# Shaping an antibody against an AraC/XylS-type domain

The target is an HTH araC/xylS-type domain-containing protein from Elizabethkingia, possibly just one domain of it. The site spans several helices and their adjoining loops, mixing charged and hydrophobic side chains.

Target sequence: MSKTSGLNKYKLKKGFKQLYGMSMTSYLQNLRMSKAKELLQDTDKTISEIAYELGFSHSQHFHRAFKMTFDTVPSVFKKNDR

Starting antibody Fv: VH: QVQLQQSGPELVRPGASVKMSCKASGYTFTDYNMHWVKQRPGQALEWIGMIFAEDGYTTLNQKFRGKATLNVDKSSNTAYMQLSSLTSEDSAVYYCARLFPIKSYWGQGTTLTVSS VL: DIQMTQSPASLSASVGETVTITCRASENINNYLTWYQQKQGKSPQLLVYNANSLAEGVPSRFSGSGSGTQFSLKINSLQPEDFGGYFCQHLFSRPRTFGGGTKLEVK

Folding the sequences together gives this model.
Amino acid sequence: MSKTSGLNKYKLKKGFKQLYGMSMTSYLQNLRMSKAKELLQDTDKTISEIAYELGFSHSQHFHRAFKMTFDTVPSVFKKNDR
Amino acid sequence: QVQLQQSGPELVRPGASVKMSCKASGYTFTDYNMHWVKQRPGQALEWIGMIFAEDGYTTLNQKFRGKATLNVDKSSNTAYMQLSSLTSEDSAVYYCARLFPIKSYWGQGTTLTVSS
Amino acid sequence: DIQMTQSPASLSASVGETVTITCRASENINNYLTWYQQKQGKSPQLLVYNANSLAEGVPSRFSGSGSGTQFSLKINSLQPEDFGGYFCQHLFSRPRTFGGGTKLEVK
Repeated sequence: MSKTSGLNKYKLKKGFKQLYGMSMTSYLQNLRMSKAKELLQDTDKTISEIAYELGFSHSQHFHRAFKMTFDTVPSVFKKNDR
Repeated sequence: QVQLQQSGPELVRPGASVKMSCKASGYTFTDYNMHWVKQRPGQALEWIGMIFAEDGYTTLNQKFRGKATLNVDKSSNTAYMQLSSLTSEDSAVYYCARLFPIKSYWGQGTTLTVSS
Repeated sequence: DIQMTQSPASLSASVGETVTITCRASENINNYLTWYQQKQGKSPQLLVYNANSLAEGVPSRFSGSGSGTQFSLKINSLQPEDFGGYFCQHLFSRPRTFGGGTKLEVK
């Protein structure tokens, strides 16, 4: 009933790494963080709104992922004012 | 202006431990990660790890697990690195750095000499 | 871990020449590549971030290029103050691995 989903996941991950040169997890996280930076700089959305829009269930997880990627907090990017 | 002021040179014997400091000024300390970097004489830079200044969460290069311990003291805007079980391979200059996003700031380096 | 292969390890050139230093990443790091200059006895100084953006105060004779796994630092019309060490580092993932460095020496 569920036995083929594990094998399909393995094949998808292997093929993705061969094609893109990085894991699917890394690729998706970088896309989310790049979009987060864009939203912080280009819109008036709150940090919580951005986290939710990008699929984070908790703001705390978004903050940690952002700091892992950009070495600073999201609010530093929102203070880019004129 | 951002400054990272590191503690002075250390001369220690093999087997000892040493703790060095990096005092930050000119920015909100808890807003940025602090990185630590090793450089042996005439050799490349080697990333040791980083610490989130806000909550102390640490990520280490696997090569330095059991060797380096990172800490912060938010009240004094100071990051610390302790190196244990020192050998001659630990003789190097050690830098603290605030990296990314668009600027980097480096301390002046702490020279560690491990000598019998 | 992502390995950064920097070349050449050492390079001799004259003032006024143009040189190119390369870094290759073992995995795709998008544009998260940084270039530093390090004069002997000094801490590193940022030259280029995000592969191709010059840091504040860096002369325009420096330029970075590349994305994915292949990156270059080009120095046009070398000046006497340009001789020293050059390193790349990726900021894509952990560990934040450095390249092996390039020593640029006067010929």

All structures and binding outcomes here are computed predictions, not measurements. Residues are numbered sequentially along each chain. Each mutant is made from, and compared with, the parent sequence, meaning the best design so far.

## The heavy-chain loops and light-chain CDR3

Say we engineer heavy-chain D31T/Y32G and light-chain F92H into the binder. Gain, loss, or no real change?

Prediction: A large loss. In the parent sequence, D31 makes backbone hydrogen bonds with target T72 and V73, Y32 rests on target T72 and V76, and F92 lies against target M22, S26 and N30. The mutant has no reliable pose. Losing aromatic surface on both chains is a plausible cause, but we cannot separate the changes.

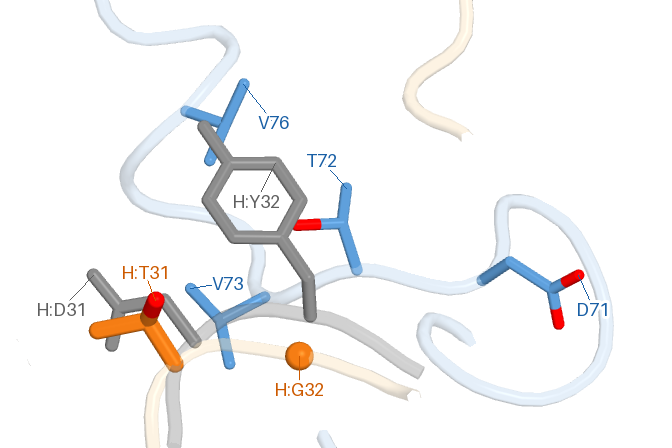
Heavy-chain D31T/Y32G near target D71, T72, V73 and V76, with old side chains gray, new ones orange and target residues blue. Dashes in these pictures mark polar contacts in a single prediction; the description keeps to bonds found in a majority of the models.

What does heavy-chain N33S/F52Y/K103F do to affinity?

Prediction: Lowers it sharply. N33 hydrogen-bonds to target D71 and the K67 backbone, F52 covers target R64, K67 and M68, and K103 has no stable contact. Serine may be too short to replace N33, though without a dependable pose that remains a guess.

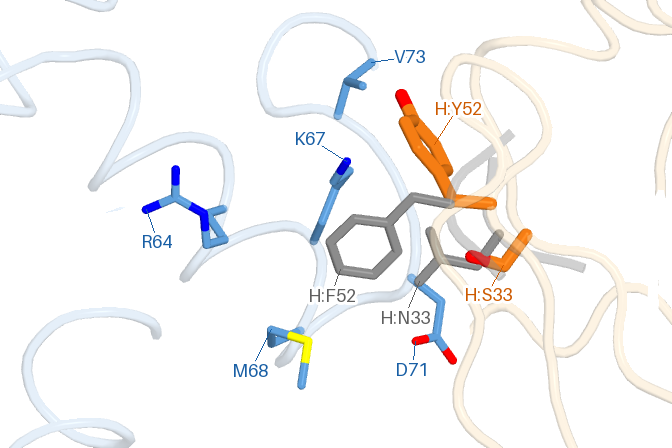
Heavy-chain N33S/F52Y near target R64, K67, M68, D71 and V73.

Does heavy-chain Y57G with light-chain F92A/R94S help or hurt binding?

Prediction: Hurts. Y57 leans on target R64 and M68, R94 also meets M68, and F92 covers the target's M22 patch. The pose is again uncertain, and such small replacements probably leave these surfaces bare.

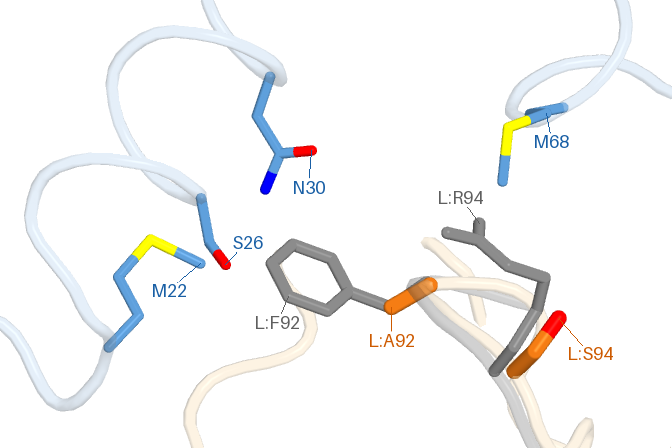
Light-chain F92A/R94S near target M22, S26, N30 and M68.

## Heavy-chain CDR2, CDR3 and light-chain CDR1

Is heavy-chain F52D an upgrade over the parent sequence?

Prediction: Yes, it is an upgrade. Phenylalanine only packed against target R64, K67 and M68, whereas aspartate forms salt bridges with R64 and K67. Heavy-chain T30 also gains a backbone hydrogen bond to K67. Matching these positive charges seems to be worth more than covering them. F52D joins the parent sequence.

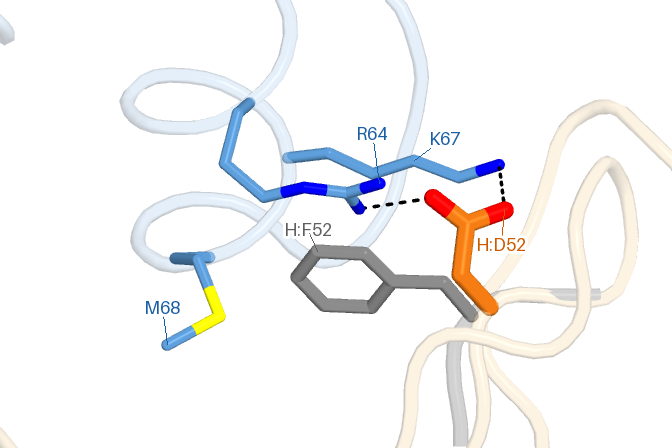
Heavy-chain F52D near target R64, K67 and M68.

Suppose we introduce heavy-chain Y57F/F100L and light-chain N28D. Does binding gain, lose or hold steady?

Prediction: It loses. In CDR2, F57 keeps target R64 and adds M68. In CDR3, L100 meets target T72, where F100 only grazed F70. But D28 gives up the hydrogen bonds that N28 made to the backbone of target Y20 and G21. Aspartate lacks asparagine's amide donor, making it a reasonable suspect, though it is not tested alone.

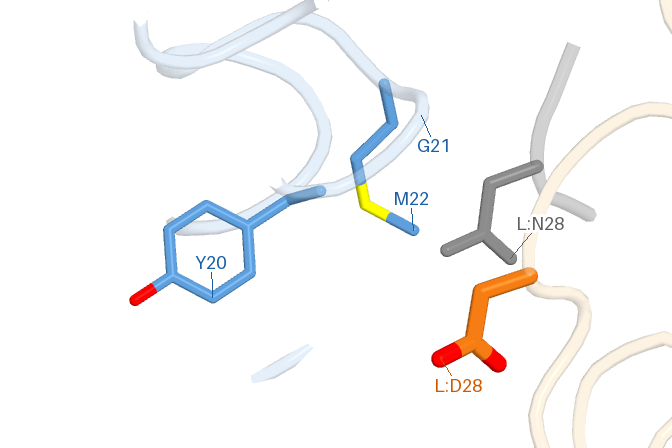
Light-chain N28D near target Y20, G21 and M22.

How does heavy-chain P101I affect affinity?

Prediction: Leaves it about unchanged. Proline and isoleucine both just brush target F70, so the swap offers little new contact. We keep proline.

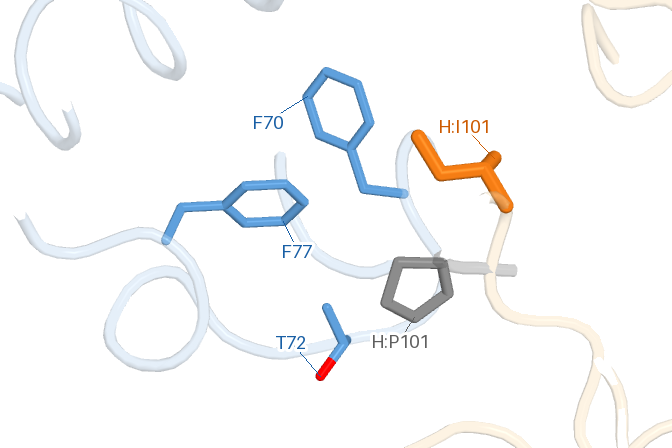
Heavy-chain P101I near target F70, T72 and F77.

Does heavy-chain D52S hurt or help?

Prediction: Hurts. Serine hydrogen-bonds to target K67 but cannot keep the salt bridges to R64 and K67. Heavy-chain E54 picks up target K67 and H63, apparently without making up the difference. This supports a negative charge at position 52 itself.

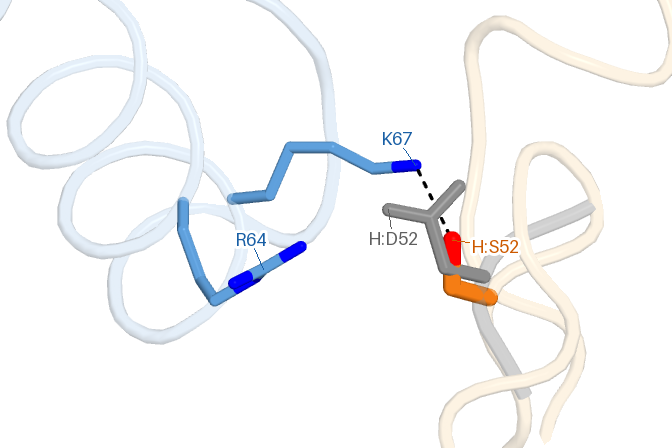
Heavy-chain D52S near target R64 and K67.

## The target's D71 loop and neighbouring helices

Does heavy-chain Y32D improve on the parent sequence?

Prediction: No, it is a steep downgrade. Aspartate replaces ring packing on target T72 with a hydrogen bond, while neighbouring heavy-chain D31 loses its backbone bonds to target T72 and V73. The ring probably holds CDR1 in register, and an acid may also sit poorly so near target D71.

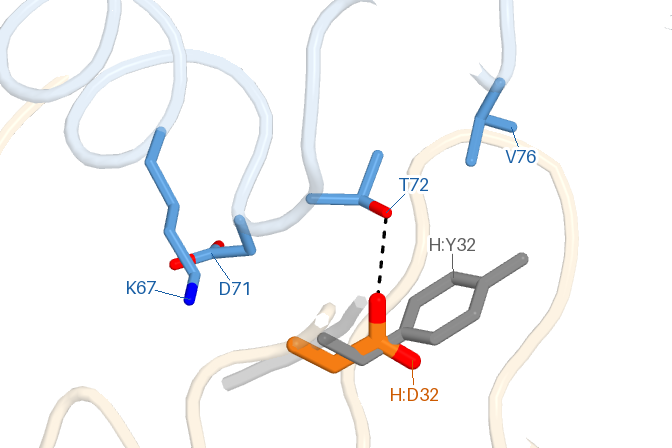
Heavy-chain Y32D near target K67, D71, T72 and V76.

Say we build in heavy-chain Y32E/D52Q and light-chain F92S. Gain, loss, or neither?

Prediction: A large loss. This mutant removes the ring on target T72, the charge facing target R64 and K67, and the ring on target M22. No trustworthy pose emerges. The first two changes echo single changes that fared badly, but we cannot apportion the damage.

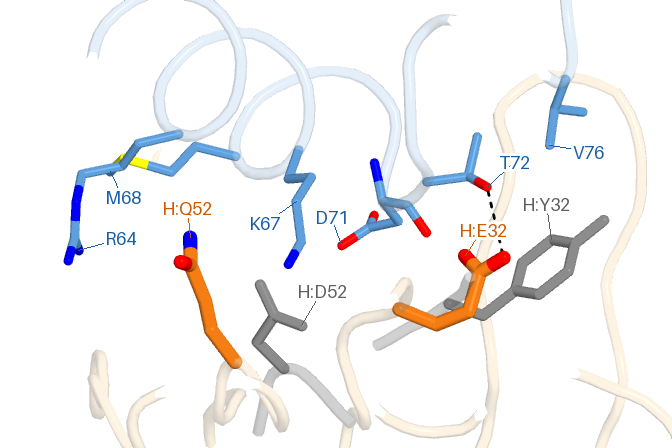
Heavy-chain Y32E/D52Q near target R64, K67, M68, D71, T72 and V76.

What happens to affinity with heavy-chain D55N?

Prediction: It stays about the same. The salt bridge from D55 to target R64 disappears, as does heavy-chain Y57's contact with that arginine. Perhaps heavy-chain D52 already satisfies R64, so not every salt bridge counts equally. D55 stays.

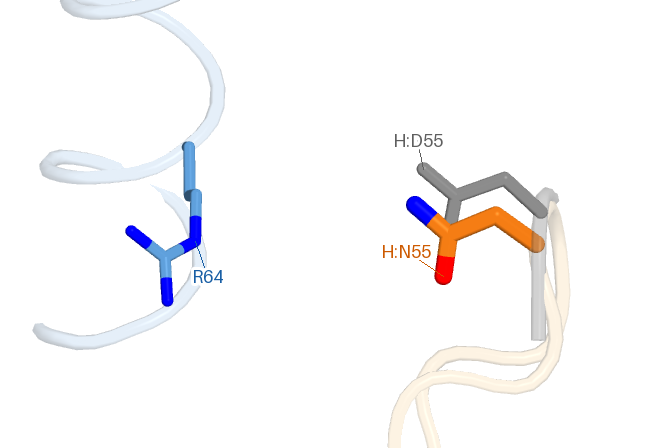
Heavy-chain D55N near target R64.

Is binding helped or hurt by heavy-chain A53G/F100L with light-chain L91Y?

Prediction: Hurt. Before and after, position 53 only skims target K67, and position 91 only skims target T69. L100 leaves its faint contact with target F70 to pack on D71 and T72. These contacts do not explain the decline, although both mutants carrying F100L fall behind.

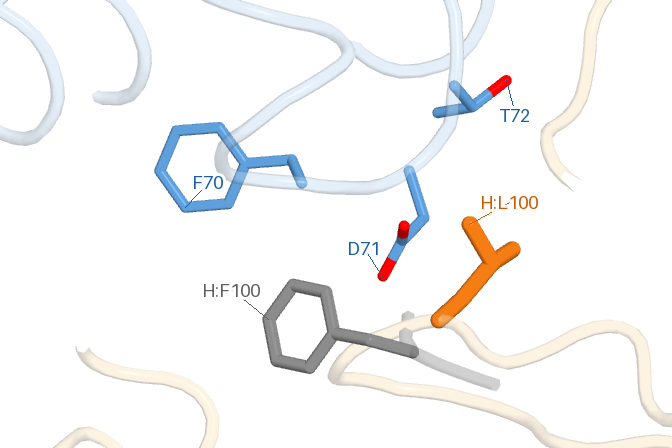
Heavy-chain F100L near target F70, D71 and T72.

Is heavy-chain D31Y/Y32F with light-chain Y32W an upgrade?

Prediction: Yes, a large one. Heavy-chain Y31 preserves the backbone bonds to target T72 and V73, and F32 keeps a ring on T72. In light-chain CDR1, tyrosine hardly reached target N30 and S34, but the broader tryptophan packs against N30, T69 and F70. Light-chain F92 also gains packing on target Y27 and a backbone hydrogen bond to N30.

Tryptophan filling spare room is an attractive explanation, but the credit belongs to the set. All three changes enter the parent sequence.

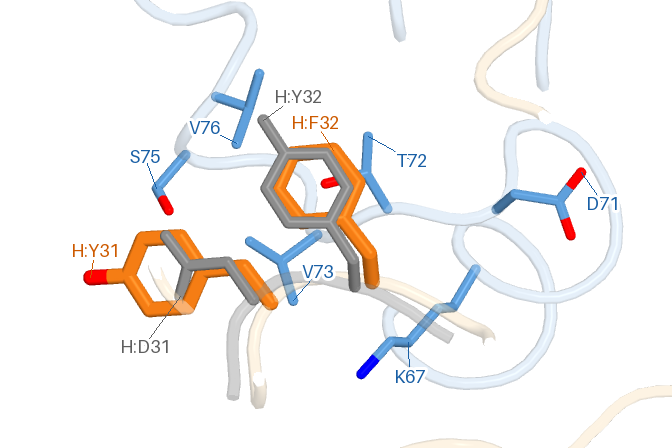
Heavy-chain D31Y/Y32F near target K67, D71, T72, V73, S75 and V76.

Suppose we make heavy-chain N33L. Gain, loss, or no real change?

Prediction: No real change. Leucine loses the side-chain hydrogen bonds to target K67 and D71, keeps the backbone bond to D71, and adds packing on target M68. The extra hydrophobic contact may offset the lost polar ones. We retain N33.

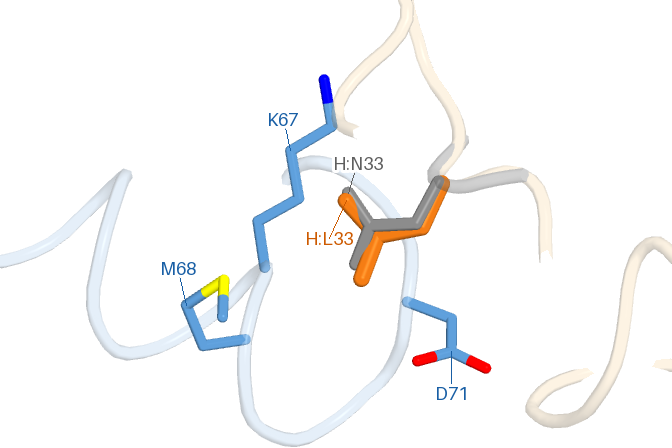
Heavy-chain N33L near target K67, M68 and D71.

## The CDR3 loops and light-chain CDR1

What does heavy-chain F100W/P101L with light-chain N28S do to affinity?

Prediction: Lowers it. W100 adds target V76 to the contacts F100 now makes with T72 and F77. However, L101 leaves target F70, where proline now packs, and only brushes K37. S28 loses the hydrogen bond to the target's Y20 backbone, and light-chain F92 and R96 each lose a hydrogen bond too. Together, these losses probably outweigh the larger ring.

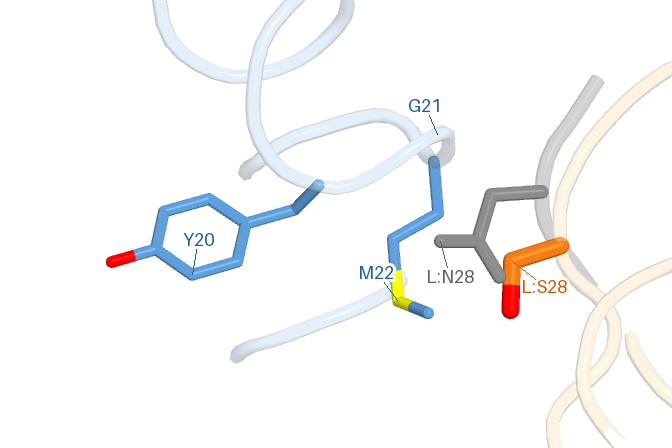
Light-chain N28S near target Y20, G21 and M22.

Does heavy-chain L99R with light-chain S93E/R94Y help or hurt?

Prediction: Helps. L99 scarcely touched target D71, while arginine forms a salt bridge with it. E93 turns serine's marginal contact with target S26 into a hydrogen bond. Y94 still packs on target M68, as arginine did, and adds a hydrogen bond to its backbone. Each could contribute, and all three are carried forward.

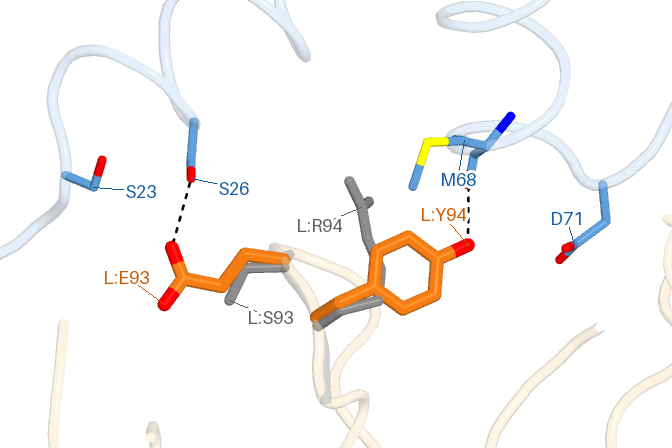
Light-chain S93E/R94Y near target S23, S26, M68 and D71.

## The whole interface

That mutant is the best overall, predicted to bind far better than the start, with a confidently modelled interface. It carries heavy-chain D31Y/Y32F/F52D/L99R and light-chain Y32W/S93E/R94Y.

Final design: VH: QVQLQQSGPELVRPGASVKMSCKASGYTFTYFNMHWVKQRPGQALEWIGMIDAEDGYTTLNQKFRGKATLNVDKSSNTAYMQLSSLTSEDSAVYYCARRFPIKSYWGQGTTLTVSS VL: DIQMTQSPASLSASVGETVTITCRASENINNWLTWYQQKQGKSPQLLVYNANSLAEGVPSRFSGSGSGTQFSLKINSLQPEDFGGYFCQHLFEYPRTFGGGTKLEVK

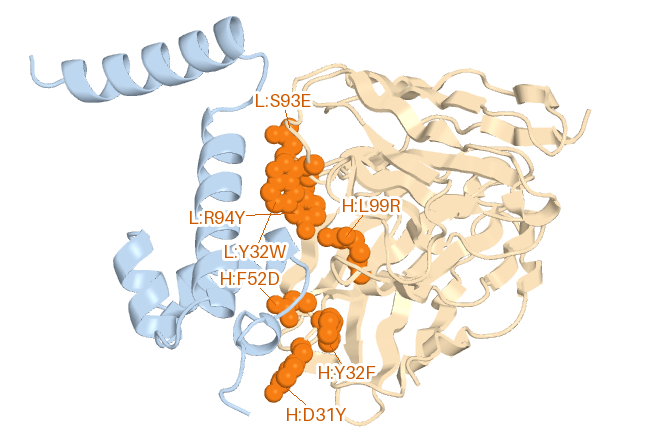
The final complex, with the target pale blue, the binder pale orange and side chains that differ from the start as orange spheres.

So what does this target want? The predictions favor matched charges: aspartate at heavy-chain 52 facing target R64 and K67, and arginines at heavy-chain 99 and light-chain 96 facing target D71, which heavy-chain H35 also hydrogen-bonds.

They favor aromatic side chains around these pairs: heavy-chain 32 on target T72, heavy-chain 100 on F77, light-chain 32 on N30, T69 and F70, light-chain 92 on M22 and Y27, and heavy-chain 57 and light-chain 94 on M68. They also favor preserving the bonds from heavy-chain 31 and light-chain N28 to the target's loops. Much of this evidence comes from combined changes.

Heavy-chain N33L, D55N and P101I appear tolerated. The clearest things to avoid are aspartate at heavy-chain 32 and removing the charge at heavy-chain 52. More tentatively, the predictions discourage shrinking light-chain F92 or heavy-chain F100, and replacing light-chain N28.